# Shaping a nanobody against a GNAT acetyltransferase

The target, a GNAT family acetyltransferase from Limosilactobacillus: MLSFRRATPNDLPRIVTIYNSAVPSHDITDDEMPITVDSRQEWLNHFNDRFPIWVVISDSTIIGWCSLGQFYPHQAYQFSAEISIYLASDTQGRGYGKQILNFIDQQITDNLDIKTVIAYVYENNLPSQKLFQKCGYQQCGVLPQISIIDGELRTLKIFVKHFNL

The starting binder, a nanobody: QVQLQESGGGLVQAGGSLRLSCAASGTDFSIYLMGWYRQAPGKERELVAGIYSSGILIYADSVKGRFTISRDNAKNTVYLQMNSLKPEDTAVYYCAVIDKSEYAEHALLAYWGQGTQVTVSS

In silico complex, binder last:
């Protein structure tokens, strides 16, 4: 039932709204405070045909977004992407995360020149860790106490999946 | 390209002191954390001490009260003063610069020095 299309500048307000619904937990995003649409205009422009961003649609409504962002802006990482998945809070727990990951896997296999996909998940975000593991990602590392968010140190886990090898 | 030059390691008796330094140079990058990790034989690399871009300091529990991290921003150099050294502190110490791209959600890129041996004899 989900459909996907490339995000456009007109989607940015909805993308920001969905992102900001995750900020208060302090265990999904790096941000302590909501972001603004204006702060993300340049961010949106960094996605392209090689490193896409999509909106996730159910019943003509954007309920989420997902992306394969360039891992780092250097030629050595040209085949590596950071995966991000965001769902509106009232749509979670419906198996949509797995459908999104399956869509992304198919895009990588059929259409994209990406060999390594990396997910960063905070240690206390167990639902996301379980989702990635069920979808063939393996934990490859941990960065203990690497982030400070709202005065608290957070541990970040790193998951990896390889494609087109 | 980012280059890290470490110095100050060596052999020291238990209870002694060493001062490590690491000078960072290269292209502009957004430093998220600059500091020190260590790796003993047969063990995983662990954080020892670091300075966030915000200025906040972090220490591993095993070194709190004995080690002090500081930074000279003019020289882009980080220092680790290691006092009251114990045999358990024996490891290769790696300078680390952790970078975060402006547009990354969480992605972090670690640059590592070549490592400097610290050996604490009993």
């Amino acid at each position: 039932m989900l459909s996907f299309r490339r995000a456009t500048p007109n989607d940015l307000p909805r993308i920001v709204t969905i992102y900001n619904s995750a900020v208060p937990s302090h265990d999904i995003t790096d941000d302590e405070m909501p972001i603004t649409v204006d702060s993300r205009q340049e961010w949106l422009n960094h996605f392209n045909d090689r490193f896409p961003i999509w909106v996730v649609i159910s019943d003509s409504t954007i309920i989420g977004w997902c992306s394969l962002g360039q891992f780092y802006p250097h030629q050595a990482y040209q085949f590596s992407a950071e995966i991000s998945i965001y769902l509106a809070s009232d749509t979670q727990g419906r198996g949509y995360g797995k459908q999104i990951l399956n869509f992304i896997d198919q895009q990588i296999t059929d259409n994209l020149d990406i060999k390594t996909v990396i997910a960063y998940v905070y240690e206390n975000n167990l639902p996301s860790q379980k989702l990635f593991q069920k979808c063939g990602y393996q934990q490859c590392g941990v960065l203990p106490q690497i982030s400070i968010i709202d005065g608290e140190l957070r541990t970040l886990k790193i998951f990896v999946k390889h494609f087109n090898l | 390209q980012v280059q890290l030059q470490e110095s100050g390691g060596g052999l020291v008796q238990a209870g002694g002191s060493l001062r490590l330094s690491c000078a960072a140079s290269g292209t502009d990058f957004s430093i998220y954390l600059m500091g020190w990790y260590r790796q003993a034989p047969g063990k995983e690399r662990e954080l020892v001490a670091g300075i966030y871009s915000s200025g906040i300091l972090i220490y591993a529990d095993s070194v709190k009260g004995r080690f002090t991290i500081s930074r000279d921003n003019a020289k882009n150099t980080v220092y680790l003063q290691m006092n009251s050294l114990k045999p358990e502190d024996t490891a290769v110490y790696y300078c680390a610069v952790i970078d975060k791209s402006e547009y990354a959600e969480h992605a972090l890129l670690a640059y590592w020095g070549q490592g400097t041996q610290v050996t604490v004899s009993s």

The target's site includes a stretch from Leu143 to Ile148, an aromatic loop carrying Phe71, Tyr72 and Tyr77, strands bearing Glu82 and Tyr120, and a loop around Ile28. Numbering is sequential along each chain and follows no antibody scheme.

Every structure and outcome here is a computed view of the interface, not a laboratory measurement. Each variant is built from, and compared with, the best binder so far, called the parent sequence.

## The CDR tyrosines and the aromatic loop

Binder Tyr32 and Tyr52 both pack against target Ile146 and hydrogen-bond to its backbone. How would you rate Y32L+Y52N?

Result: Most likely very harmful, with no reliable pose predicted. Losing both rings and their hydroxyls may loosen the hold on this stretch, though neither substitution is tested alone.

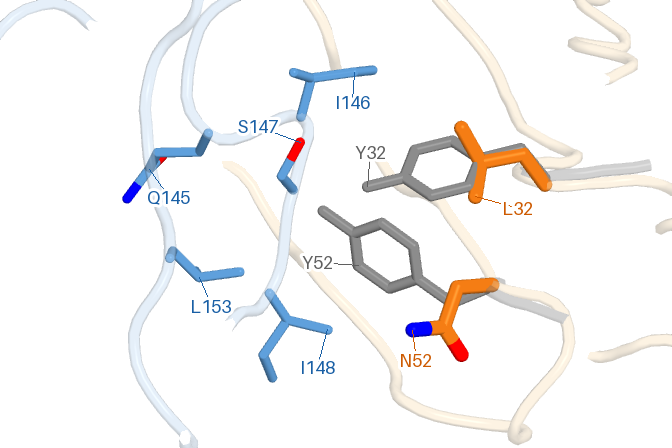
Y32L+Y52N is overlaid on the parent pose near target Gln145 to Ile148, with old side chains gray, new ones orange and target residues blue. Here and below, any dashes link polar atoms that lie close in one sampled model; the description keeps to bonds found in a majority of the models.

Binder Leu109, in CDR3, rests against target Tyr72 and Tyr77. Is L109K predicted to improve on the parent sequence?

Result: No, it is a step backward, and its placement is uncertain. A charged lysine probably suits this aromatic surface less well than a hydrophobic leucine.

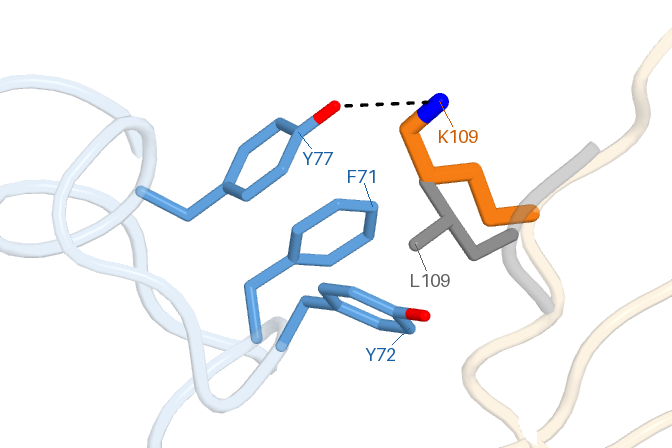
L109K appears beside target Phe71, Tyr72 and Tyr77.

Binder Tyr52 hydrogen-bonds to the backbone of target Gln145 and Ile146, while binder Leu109 meets the aromatic loop. What does Y52V+L109W do to binding?

Result: Predicted binding becomes much weaker, without a dependable pose. Valine cannot make those bonds, and tryptophan may be too bulky; either could be responsible.

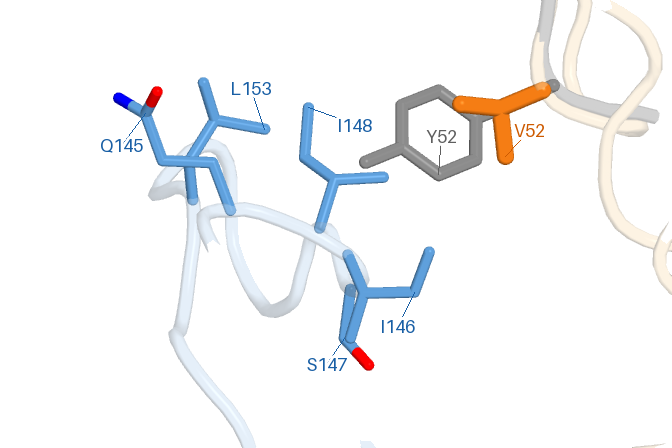
Y52V is overlaid on the parent pose near target Gln145, Ile146 and Leu153.

## CDR3 and its flanking contacts

Binder Ala107 nestles among target Phe71, Glu82 and Tyr120, its backbone hydrogen-bonded to that glutamate. Is the A107L variant a weaker or stronger partner?

Result: Far weaker, the prediction suggests, and no clear pose emerges. A space that accepts a methyl group probably has no room for leucine.

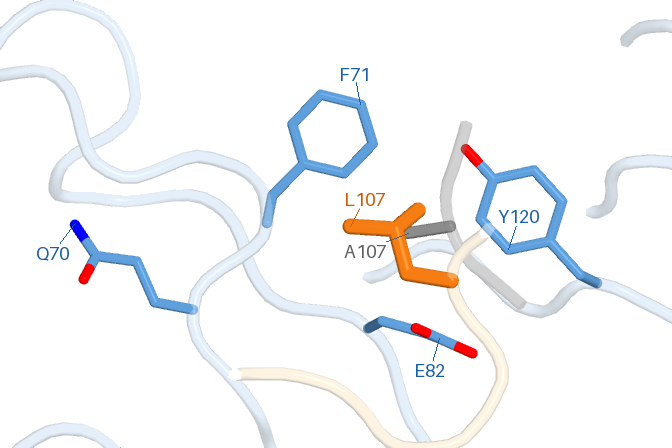
A107L appears among target Phe71, Glu82 and Tyr120.

Binder Phe29, in CDR1, only grazes target Tyr72, against which binder Leu109 packs. How does F29Y+L109Q rate as a modification?

Result: Very harmful, most likely; the binder cannot be placed reliably. Polar glutamine may be a poor match for the aromatic loop, although the two effects cannot be separated.

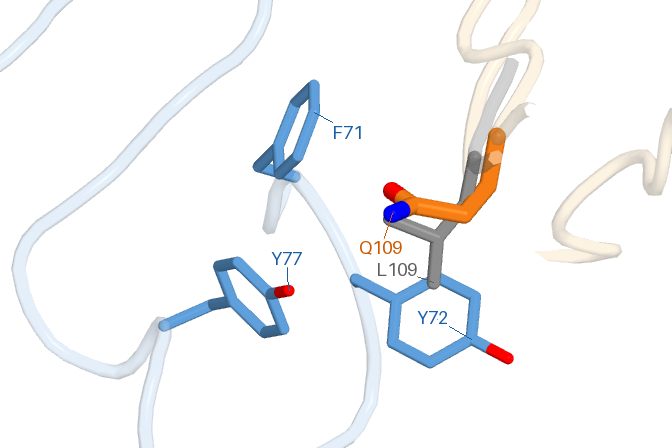
L109Q appears with target Phe71, Tyr72 and Tyr77.

Binder Tyr32 hydrogen-bonds to target Ile146 and Ser147. Binder Leu109 lies against target Tyr72, which binder Tyr111 just brushes. Is Y32S+L109V+Y111T a predicted improvement?

Result: No, it is a large step backward, with no convincing pose. All three side chains shrink, plausibly giving up contact on two target surfaces at once.

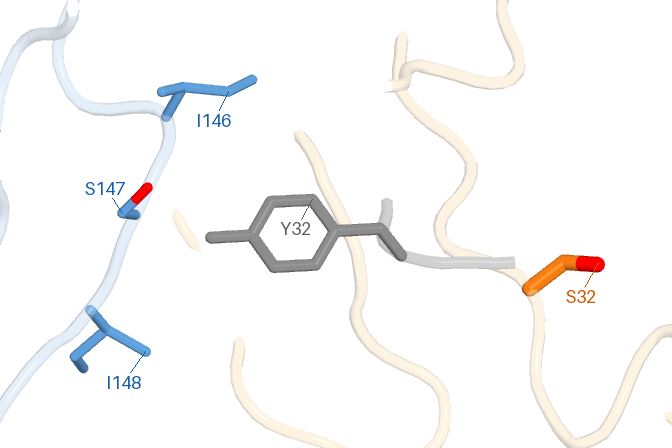
Y32S is overlaid on the parent pose beside target Ile146, Ser147 and Ile148.

Binder Tyr32 and Tyr52 hold target Ile146, and binder Leu109 touches target Tyr72 and Tyr77. What consequence does Y32R+Y52M+L109F have?

Result: Modelled binding becomes much weaker, and the arrangement is uncertain. These replacements are all sizeable, which suggests that bulk alone is not enough.

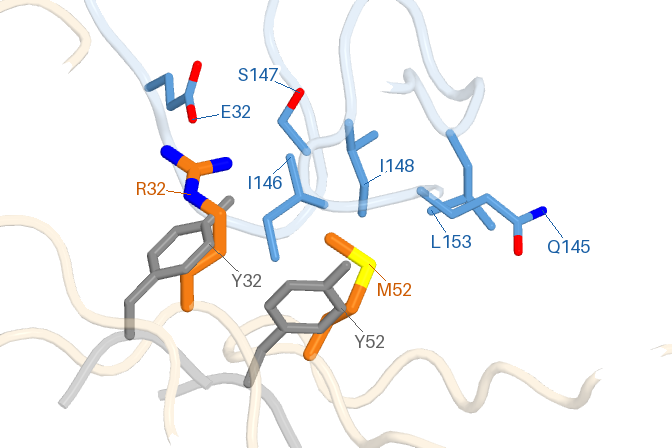
Y32R and Y52M appear near target Glu32, Gln145 to Ile148, and Leu153.

The backbone of binder Glu105 hydrogen-bonds to target Glu82. Does E105P make a weaker or stronger partner?

Result: A far weaker one is predicted, with no trustworthy pose. Proline lacks an amide hydrogen and restricts the backbone, so it may break this bond or distort CDR3.

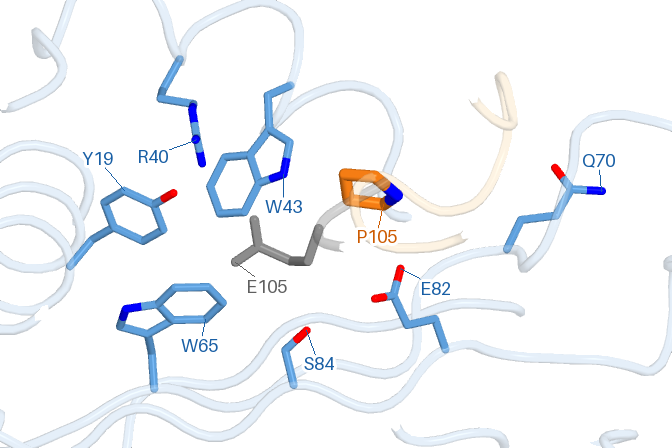
E105P is overlaid on the parent pose near target Tyr19, Arg40, Trp43 and Glu82.

Binder His106 packs against target Tyr120 and Tyr122 and hydrogen-bonds to target Ile28 and Glu82. How would you rate H106Q?

Result: Beneficial, most likely, and this variant becomes the parent sequence. Binder Gln106 keeps the backbone bond to target Glu82 and the packing with target Tyr120, but drops the other contacts. Binder Lys100 also loses its salt bridge to target Asp30. These losses do not explain the gain.

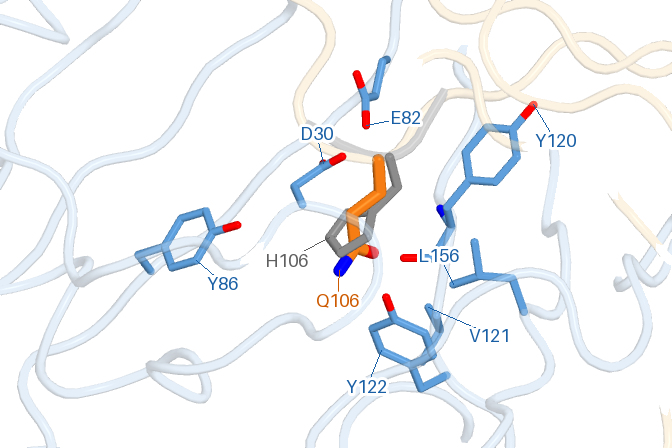
H106Q appears among target Asp30, Glu82, Tyr120 and Tyr122.

## CDR2 and the neighboring loops

Binder Tyr52 now lies against target Thr29 and Ile148, still bonded to the backbone of target Ile146. Binder Ile98 and Ser101 touch target Ile146 and Tyr72, respectively. Is Y52E+I98N+S101A expected to improve on the parent sequence?

Result: No, it falls far behind and has no reliable pose. Placing charged or polar groups against the target's isoleucines is a possible cause.

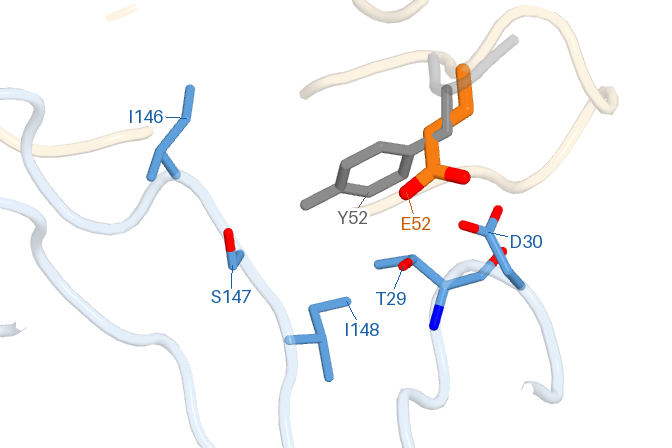
Y52E is overlaid on the parent pose near target Thr29, Ile146 and Ile148.

Binder Tyr52 and Ile58 both contact target Ile148, while binder Gln106 meets target Glu82 and Tyr120. How does Y52R+I58V+Q106H affect binding?

Result: Predicted binding becomes much weaker, and the placement is doubtful. Restoring histidine reverses a helpful substitution, and the CDR2 changes may also cost hydrophobic packing.

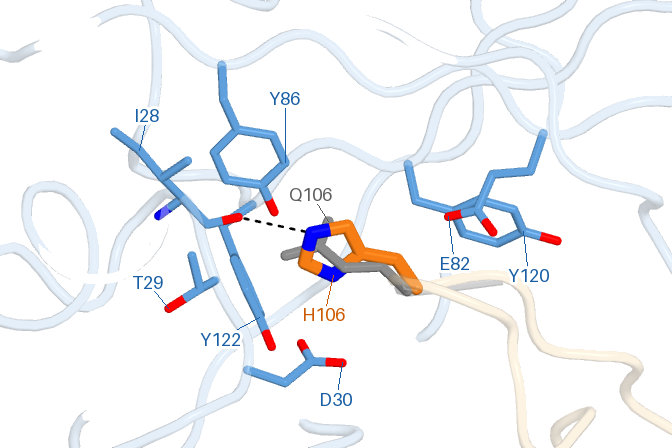
Q106H appears with target Ile28, Glu82, Tyr120 and Tyr122.

Binder Ile58 packs against target Ile148 and Leu153. Binder Tyr32 now only skims target Thr29, Ile146 and Ser147, as binder Ala110 does target Leu143. Is Y32F+I58E+A110S a weaker or stronger partner?

Result: Far weaker, by prediction, with no settled pose. A carboxylate on a hydrophobic patch is a plausible cause, though the other substitutions may contribute.

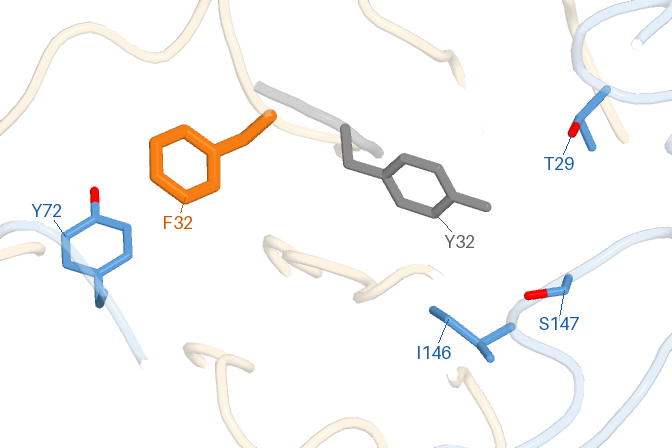
Y32F is overlaid on the parent pose near target Thr29, Tyr72, Ile146 and Ser147.

Binder Phe29 has no steady contact, binder Ser54 hydrogen-bonds to the backbone of target Thr29, and binder Asp99 bonds to and packs against target Tyr72. How does F29D+S54N+D99T rate?

Result: Highly beneficial, most likely, and all three substitutions enter the parent sequence. Binder Asn54 bonds to the backbone of target Ile28, perhaps thanks to its longer reach. Binder Asp29 and Thr99 make no lasting contact, and binder Gln106 stops packing against target Tyr120. The contacts do not account for so large a gain, and no single substitution can be credited.

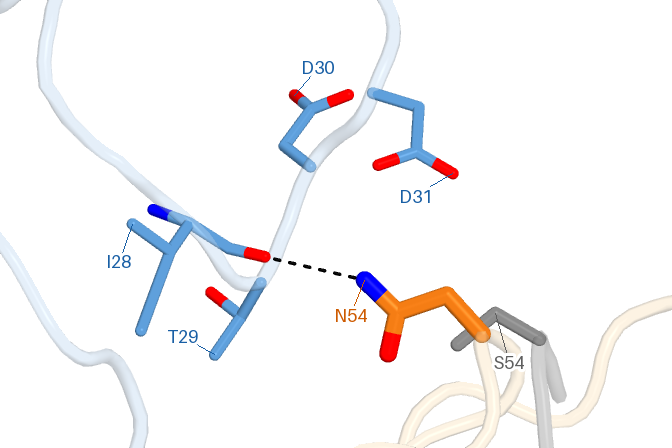
S54N appears beside target Ile28 to Asp31.

Binder Tyr52, Asn54 and Gln106 hydrogen-bond to target Ile146, Ile28 and Glu82, respectively. Is Y52F+N54H+Q106N predicted to be an improvement?

Result: No, it is a large step backward. Binder Phe52 packs against target Ile146 and Ile148 but lacks the hydrogen bond, binder His54 finds no steady partner, and binder Tyr32 loses a bond to target Thr29. Binder Asn106 keeps its backbone bond and touches target Tyr120. Packing apparently cannot make up for the lost hydrogen bonds.

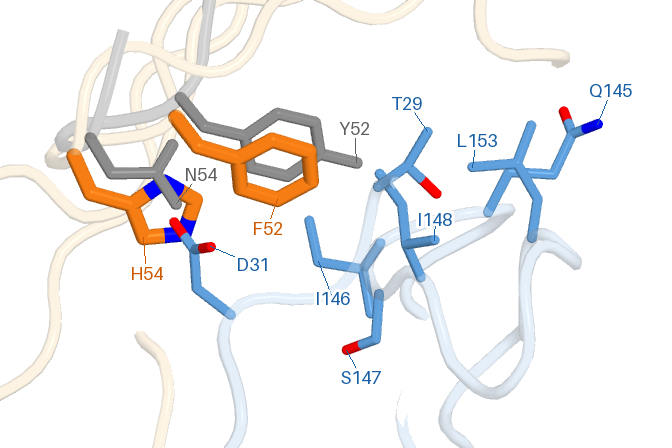
Y52F and N54H appear near target Thr29, Asp31, Ile146 and Ile148.

Binder Tyr52 spans target Thr29, Ile146 and Ile148, whereas binder Glu102 and Ala104 scarcely reach target His46 and Glu82, respectively. What does Y52G+E102H+A104L do to binding?

Result: Computed binding becomes much weaker, with no dependable pose. Removing the tyrosine side chain probably hurts, and the added leucine might crowd CDR3.

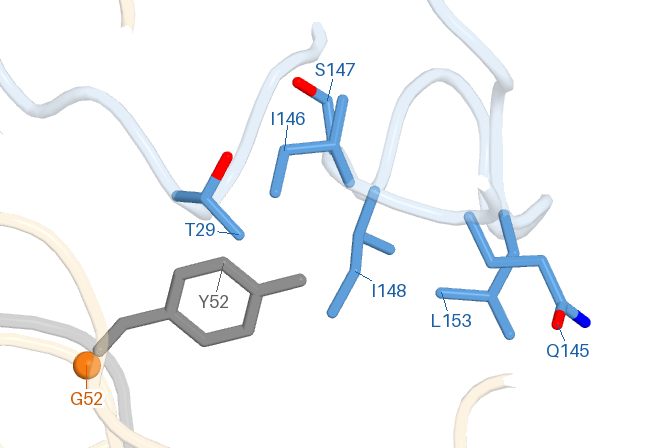
Y52G is overlaid on the parent pose near target Thr29, Ile146 and Ile148.

Binder Ser53 has no consistent target contact, and binder Glu102 only brushes target His46. Is S53G+E102P a weaker or stronger partner?

Result: Stronger, the prediction suggests, and both substitutions are kept. Binder Pro102 packs against target Pro73, while binder Gly53 makes no steady contact. Binder Asp29 and Thr99 gain hydrogen bonds to target His74 and Tyr72, respectively, and binder Asn54 now touches target Asp31. Binder Glu105 and Ala107 give up some packing. Proline may steady CDR3 against the aromatic loop, but the glycine could also contribute.

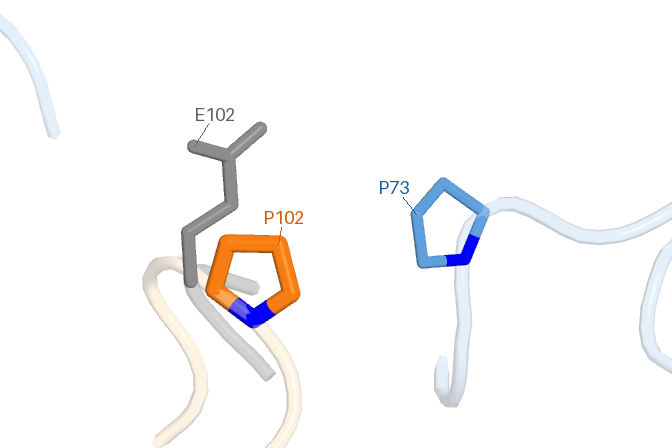
E102P appears beside target Pro73.

## The whole interface

The best design overall carries F29D+S53G+S54N+D99T+E102P+H106Q. It is predicted to be far better than the start, with a confidently modelled interface.

Its sequence: QVQLQESGGGLVQAGGSLRLSCAASGTDDSIYLMGWYRQAPGKERELVAGIYGNGILIYADSVKGRFTISRDNAKNTVYLQMNSLKPEDTAVYYCAVITKSPYAEQALLAYWGQGTQVTVSS

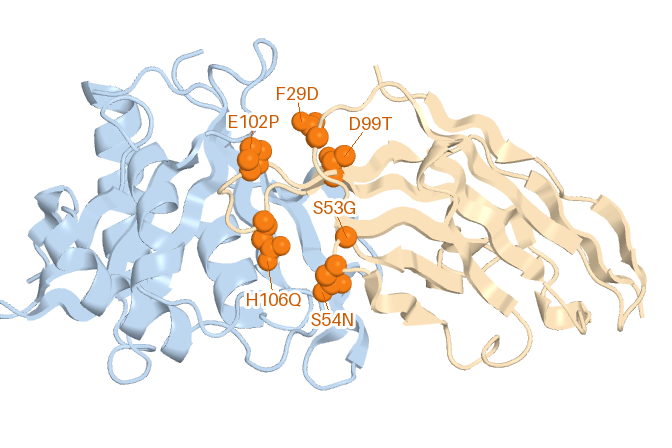
The final complex shows the target in pale blue and the binder in pale orange, with substituted side chains as orange spheres.

The predictions favor a binder whose CDR3 backbone, at positions 105 to 107, hydrogen-bonds to target Glu82. Binder position 107 appears to need a small side chain, and position 109 a hydrophobic one, such as leucine, against the aromatic loop. Binder Glu105 also forms a salt bridge with target Arg40 in the final model. Single substitutions argue against proline at 105, leucine at 107 and lysine at 109, and in favor of glutamine at 106.

Around target Ile146 and Ile148, the predictions favor keeping binder Tyr32 and Tyr52, which offer both a ring and a hydroxyl, alongside hydrophobic binder Ile58 and Ile98. They also favor binder Asp29, Asn54 and Thr99 as a set, and Gly53 with Pro102. None of these positions is changed alone, so their individual roles remain inferences. Still, every variant that replaces either tyrosine or either isoleucine is predicted to fare far worse, so such changes are best avoided.